Student: The target is the bacterial protein sporulation initiation phosphotransferase F: MRVLIVDDDEQIRALLQEVMEWAGFNVAVAENGRVAMRLQEQRPADLVITDLIMPEQEGLETITSLKRIYKDIKIIAISGGGRIGPEAYLPAALELGADRIFSKPFDVQEIVDAVKALLEMP

The starting binder is a nanobody: EVQLVESGGGLVQPGGSLRLSCAASGFLFGYIYMSWVRQAPGKGLEWVAVIDQYGDKIDYVDSVKGRFTISRDNAKKSLYLQMNSLRAEDTAVYYCARTFIFTREINEPKMVRGQGTLVTVSS

Structure prediction before any mutation:
């Protein structure tokens, strides 16, 4: 199973890559939605973990593009940001097709569990 | 490079107290579960305690419950073990370790990078 991680924060990309590889997944990383779409076209992932707060609407636009092109893809959206938090983005991400959403700081075990559940793994 | 450096060990009489510290670097400490494990002379590794990234979920091996307290300070990237009412069987090298799950199991011992800190409980 392949996971694509999209986040402009280098430390978050490194953390999620390490955690997903530890959990047994093949991992690709992208710093933005444009790189993510290119990587997805080259070698499709089964699940995408994407940050919502990347240059304005790029995160939400990435979700829309992925769901339109890849019918079976699973999407976990991550939302950060202090007072705006996930409440500002959660309805939009869910309406656009995100399967789960998490706020930063997230629980790495909950992320792994969500990936396994969405990919129907034990 | 992930680094974990333990300190605070020493010689103490039965019934005494020690506080162990672990300085962490090279990873997002505030996202990661942490644990203490120990190795008594001539024995294998034994899990002692685990704490989640928030300091909210905590578990201990039964033999130390009520005597040991695990805690963390995410701003200082530090893990602690307060050990009270020490007994001879607590004599061991103590290691801090990181884990990606909340577990009593020891995740790959190779992830503990320091030399550990020796605690000796003796009259």
């Amino acid at each position: 199973m392949r996971v694509l991680i999209v986040d402009d924060d280098e430390q978050i990309r490194a953390l999620l890559q390490e955690v997903m590889e530890w959990a047994g997944f093949n991992v690709a990383v992208a710093e933005n939605g444009r790189v993510a779409m290119r990587l997805q076209e080259q070698r499709p992932a089964d699940l995408v973990i994407t940050d919502l707060i990347m240059p304005e609407q790029e995160g939400l636009e990435t979700i829309t593009s992925l769901k339109r092109i890849y019918k079976d893809i699973k999407i976990i959206a991550i939302s950060g940001g202090g007072r705006i938090g996930p409440e500002a983005y959660l309805p939009a991400a869910l309406e656009l097709g995100a399967d789960r959403i998490f706020s930063k700081p997230f629980d790495v075990q909950e992320i792994v569990d969500a990936v396994k559940a969405l990919l129907e793994m034990p | 490079e992930v680094q974990l450096v333990e300190s605070g060990g020493g010689l103490v009489q039965p019934g005494g107290s020690l506080r162990l510290s672990c300085a962490a670097s090279g990873f997002l400490f505030g996202y990661i579960y942490m644990s203490w494990v120990r190795q008594a002379p001539g024995k294998g590794l034994e899990w002692v305690a685990v704490i989640d990234q928030y300091g909210d979920k905590i578990d201990y091996v039964d033999s130390v419950k009520g005597r040991f307290t695990i805690s963390r300070d995410n701003a200082k990237k530090s893990l602690y073990l307060q050990m009270n009412s020490l007994r001879a069987e607590d004599t061991a090298v103590y290691y801090c370790a990181r884990t990606f799950i909340f577990t009593r199991e020891i995740n790959e011992p190779k992830m503990v990078r320091g030399q550990g800190t020796l605690v000796t409980v003796s009259s």

Where does it sit?

Tutor: Against the target's helical residues Q11, I12, L15, E18, V19, W22 and Q109, and a loop spanning K104 to D107. Numbering is sequential along each chain. All structures and outcomes here are computed, with no binding measurements behind them. Each candidate makes swaps in the parent, the best design so far.

Student: What happens with R to H at position 98 and F to L at position 102?

Tutor: Predicted binding is reduced. In CDR3, H98 loses arginine's salt bridge to target E18, and L102 loses a backbone hydrogen bond to target Q109. Binder Y54's hydrogen bond to the target's P105 backbone also disappears.

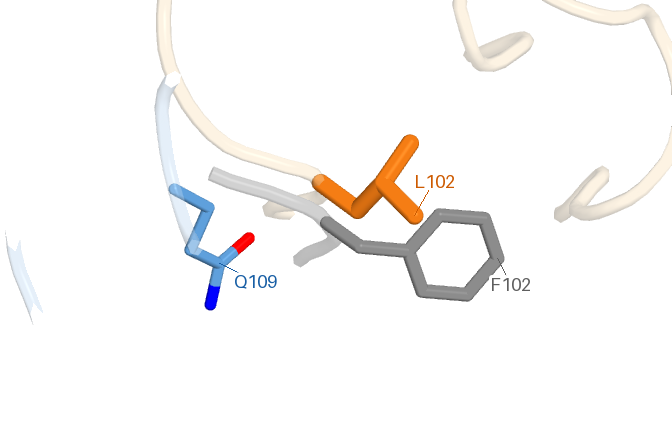
F to L at position 102 beside Q109, with the old side chain gray, the new orange and the target blue. Only one of the repeated predictions is pictured each time, with dashes for its possible hydrogen bonds; some don't hold up in repeat predictions, and the text doesn't count them.

Student: And L to A at position 28, with N to D at position 107?

Tutor: This ranks lower. CDR1's L28 rests against target Q11, I12 and L15, which alanine hardly reaches. Binder position 107 has no stable contact either way, so lost packing is the likelier cause.

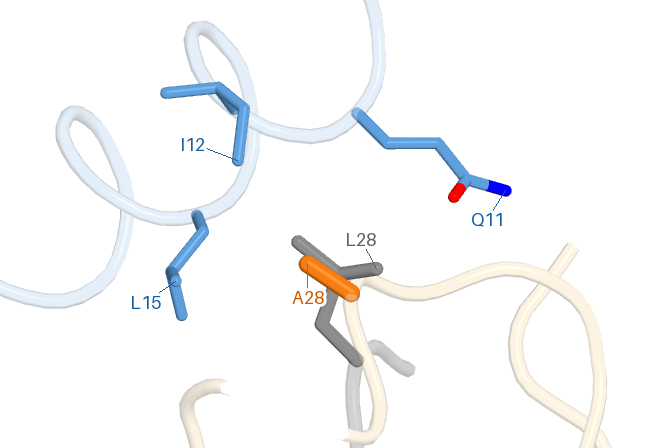
L to A at position 28, near target Q11, I12 and L15.

Student: What about L to H at position 28 and Q to M at position 53?

Tutor: It is expected to be a weaker binder. H28 keeps only target Q11. In CDR2, M53 adds target F106 to glutamine's contact with D107, apparently without offsetting that loss.

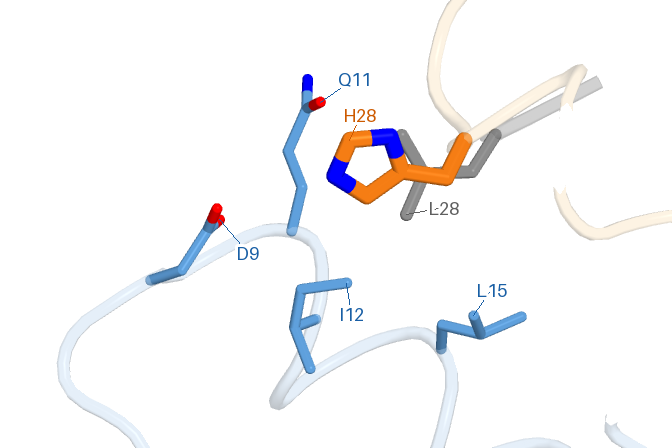
L to H at position 28, near target Q11, I12 and L15.

Student: Y to D at position 31, with Y to F at position 33?

Tutor: Predicted binding is greatly reduced, and no reliable pose emerges. The parent's Y31 covers target I12, L15, P105 and F106, a nonpolar patch ill suited to aspartate. F33 lacks the hydroxyl for Y33's hydrogen bond to target D107.

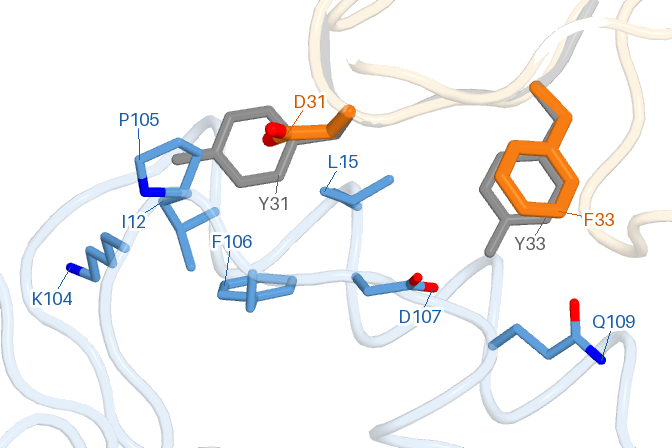
Y to D at position 31 and Y to F at position 33, laid onto the parent's pose near target L15, F106 and D107.

Student: How about Y to R at position 33 and R to H at position 98?

Tutor: That ranks far lower, with an uncertain pose. The swaps replace the binder's partners for target D107 and E18, probably disturbing two polar anchors at once.

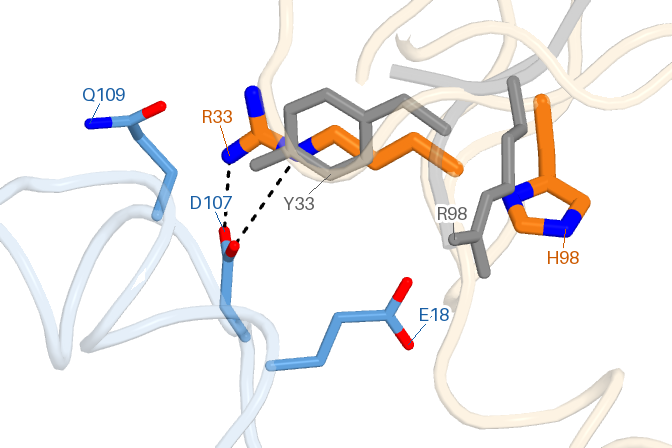
Y to R at position 33 and R to H at position 98, with target E18, D107 and Q109.

Student: Y to K at position 54, plus F to Q at position 100?

Tutor: A much weaker binder is expected, and its placement is unclear. Glutamine is probably too polar to replace F100 against target E18, V19 and W22, though losing Y54 may contribute.

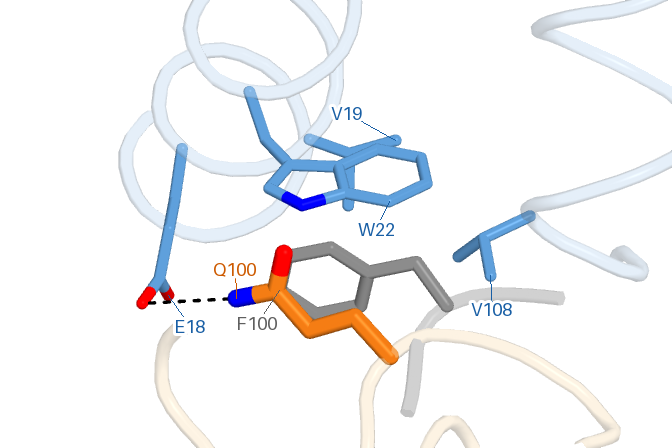
F to Q at position 100, among target E18, V19, W22 and V108.

Student: What of L to F at position 28 and Y to F at position 31?

Tutor: It ranks far lower, with no dependable pose. Both positions face target I12 and L15 in the parent. A bulkier F28 may crowd that patch, or Y31's hydroxyl may matter.

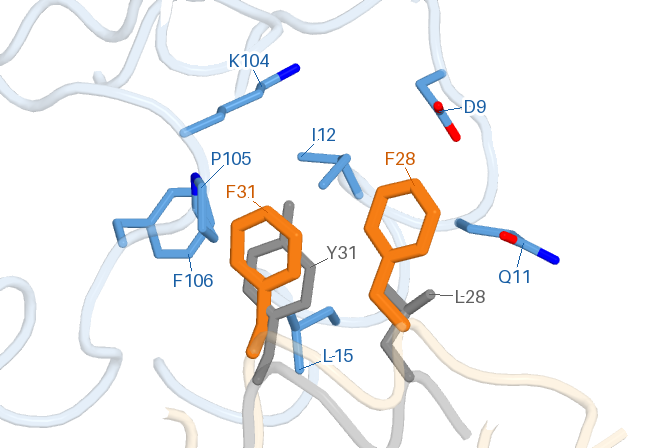
L to F at position 28 and Y to F at position 31, near target I12, L15 and F106.

Student: L to N at position 28, with R to Y at position 98?

Tutor: Predicted binding is sharply reduced, leaving the pose unresolved. Asparagine presumably suits leucine's greasy surroundings poorly, and neutral tyrosine cannot form a salt bridge with target E18.

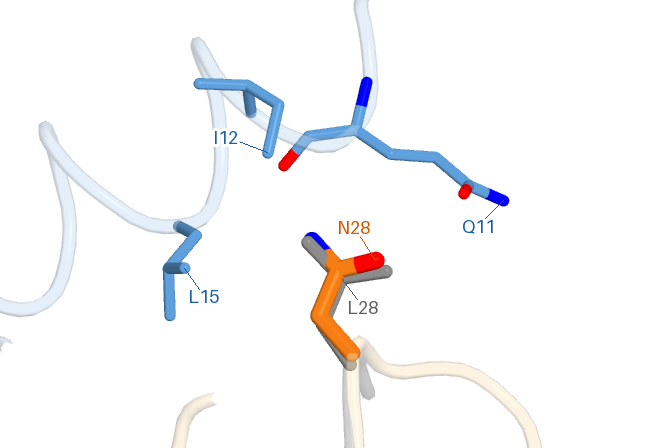
L to N at position 28, facing target Q11, I12 and L15.

Student: And Y to V at position 31, with F to S at position 102?

Tutor: This candidate ranks much lower and cannot be placed reliably. Valine is nonpolar but may be too small to cover Y31's patch. F102 bonds to target Q109 through its backbone, so serine's effect is harder to judge.

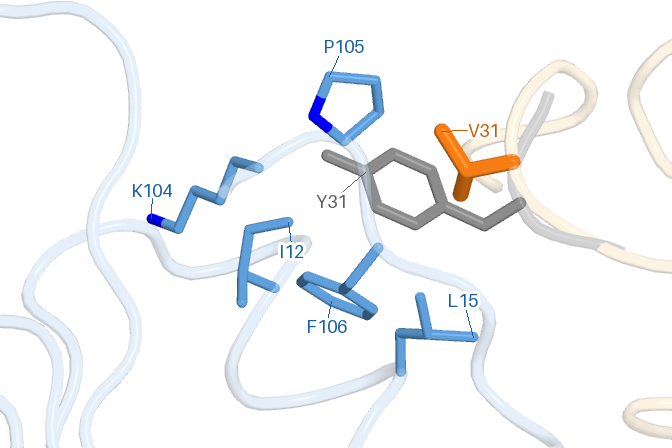
Y to V at position 31, near target I12, L15, P105 and F106.

Student: Y to H at position 54, and F to N at position 102?

Tutor: Predicted binding is reduced. N102 keeps the backbone hydrogen bond to target Q109, while H54 loses tyrosine's bond to target P105. Either swap could be responsible.

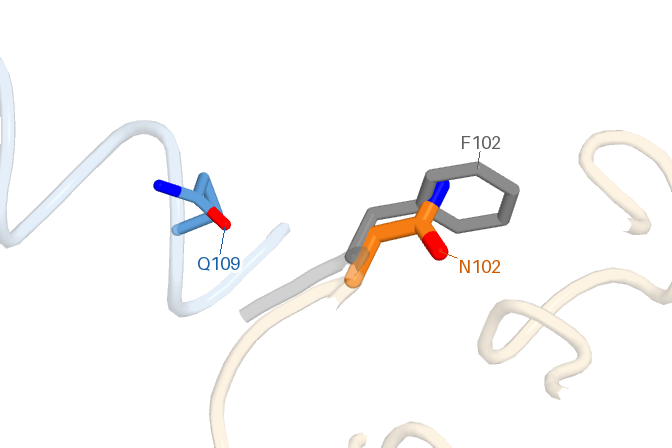
F to N at position 102, beside target Q109.

Student: What about Y to L at position 54 and P to V at position 109?

Tutor: Predicted binding is improved, and this becomes the parent. The contacts do not explain why: L54 gives up the bond to target P105, and neither proline nor valine at binder position 109 touches the target consistently. That hydrogen bond appears dispensable.

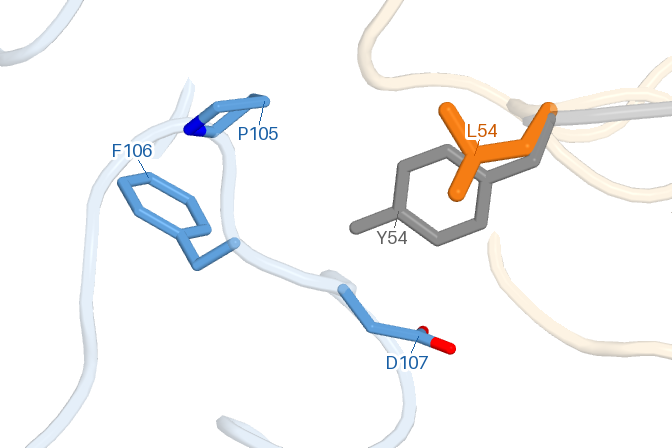
Y to L at position 54, near target P105, F106 and D107.

Student: I to S at position 32, with I to G at position 101?

Tutor: It ranks lower than the new parent. S32 loses isoleucine's contact with target L15, while G101 loses target W22 and only grazes Q109. Both swaps remove nonpolar surface, a plausible cause.

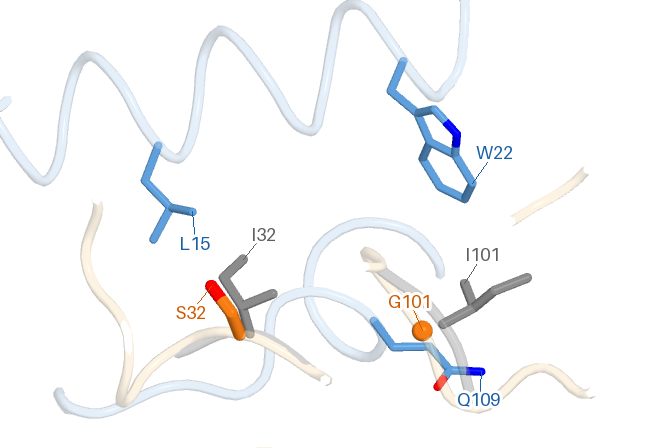
I to S at position 32 and I to G at position 101, with target L15, W22 and Q109.

Student: Q to H at position 53, plus K to F at position 110?

Tutor: This is expected to be a stronger binder, and both swaps carry forward. H53 lies against target D107, which the parent's Q53 only brushes. F110 gives up lysine's hydrogen bond to the target's W22 backbone but still packs against that residue. Pairing aromatic rings may help, though neither swap is tested alone.

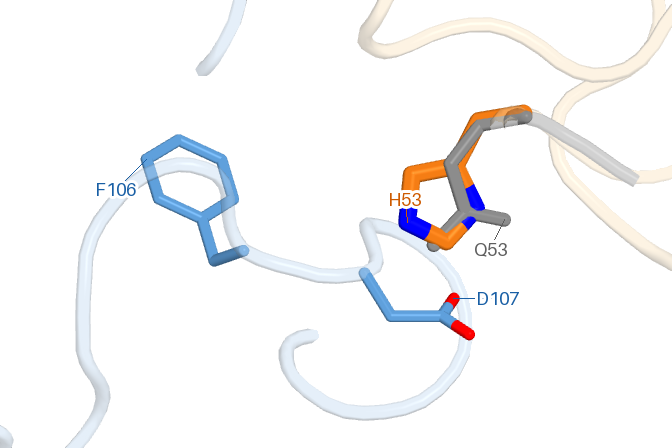
Q to H at position 53, beside target F106 and D107.

Student: How about L to T at position 28 and I to D at position 101?

Tutor: That ranks lower. T28 retains target Q11 but loses I12 and L15. D101 still meets target W22 and Q109, although burying a charge beside tryptophan may be costly.

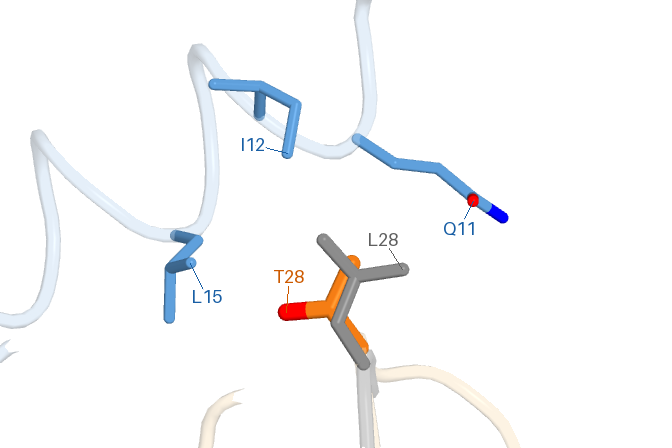
L to T at position 28, near target Q11, I12 and L15.

Student: I to G at position 101, with F to K at position 110?

Tutor: A weaker binder is expected. Both positions lose target W22, the restored lysine merely skims target E18, and binder F100 loses its contact with target V108. The cluster around W22 seems to loosen.

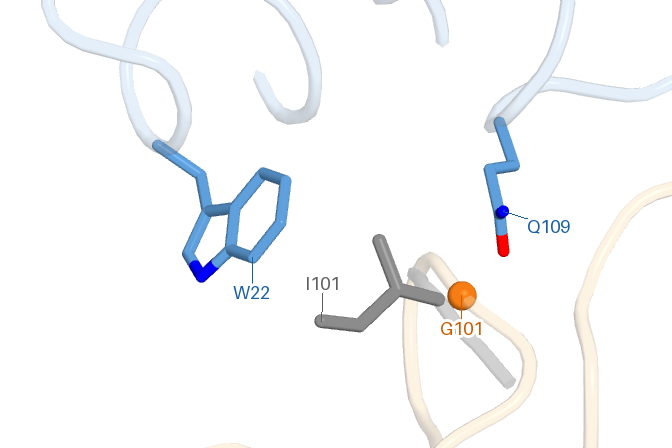
I to G at position 101, beside target W22 and Q109.

Student: And Y to F at position 33, with R to E at position 98?

Tutor: Predicted binding is greatly reduced, without a trustworthy pose. F33 cannot offer a hydroxyl to target D107, and E98 would likely repel target E18, which arginine attracts.

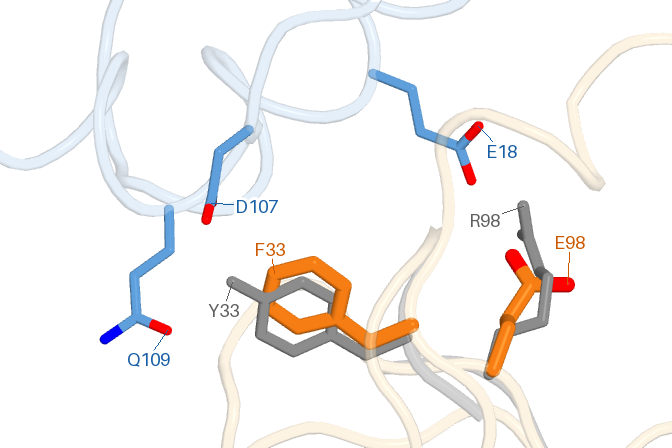
Y to F at position 33 and R to E at position 98, with target E18, D107 and Q109.

Student: Y to D at position 31, plus I to F at position 101?

Tutor: It ranks far lower, and its pose is uncertain. Aspartate again replaces a ring on a nonpolar patch, while phenylalanine might fit poorly where I101 meets target W22 and Q109.

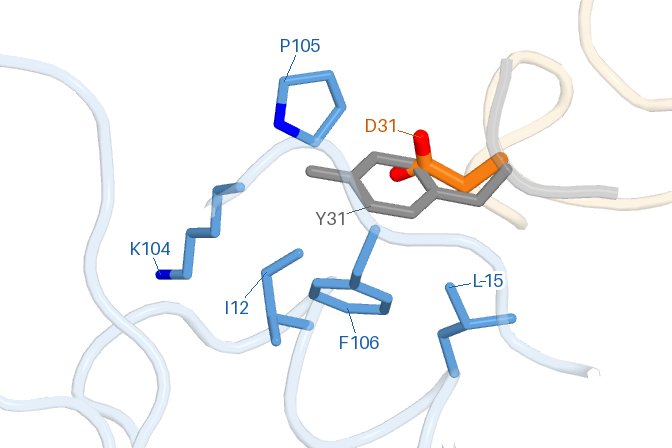
Y to D at position 31, near target I12, L15, P105 and F106.

Student: What about H to S at position 53 and I to L at position 101?

Tutor: Predicted binding is reduced. The small S53 loses histidine's contact with target D107, whereas L101 keeps target W22 and Q109. That points toward position 53, although leucine's different branching could also matter.

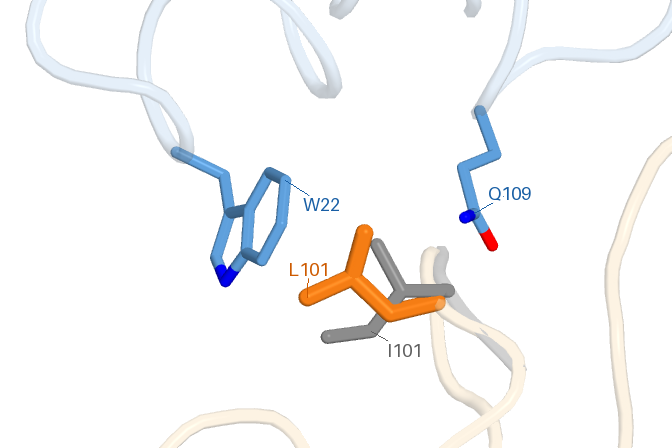
I to L at position 101, beside target W22 and Q109.

Student: Which design is best overall?

Tutor: The one carrying H53, L54, V109 and F110, which ranks far higher than the start and has a confidently predicted interface: EVQLVESGGGLVQPGGSLRLSCAASGFLFGYIYMSWVRQAPGKGLEWVAVIDHLGDKIDYVDSVKGRFTISRDNAKKSLYLQMNSLRAEDTAVYYCARTFIFTREINEVFMVRGQGTLVTVSS

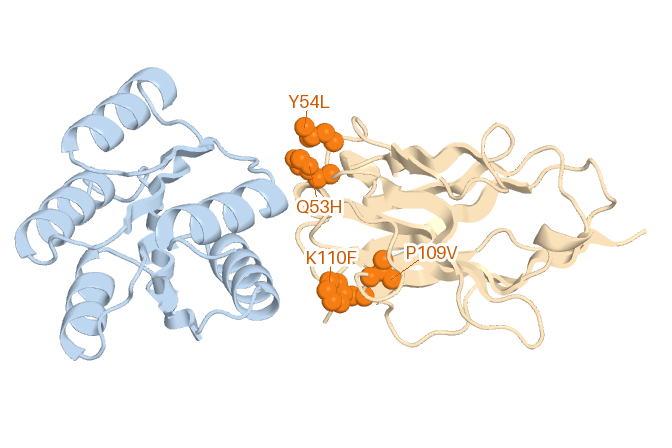
The final complex, with the target pale blue, the binder pale orange and side chains changed from the start as orange spheres.

Student: So what does this target want from a binder?

Tutor: The predictions favor covering two nonpolar patches. Binder L28, Y31 and I32 cover the one around target I12 and L15, while binder F100, I101 and F110 gather around target W22. Both seem to suit sizeable aliphatic and aromatic side chains.

They also favor partners for the target's acids: a positive R98 for E18, and a hydrogen-bonding Y33 with a neighboring H53 ring for D107. The binder's backbone at position 102 holds target Q109.

Because the swaps come in pairs, individual preferences remain inferences. Still, the predictions argue against small or polar replacements on either patch, against assuming that a bigger ring always fits, and against removing the partners of target E18 and D107.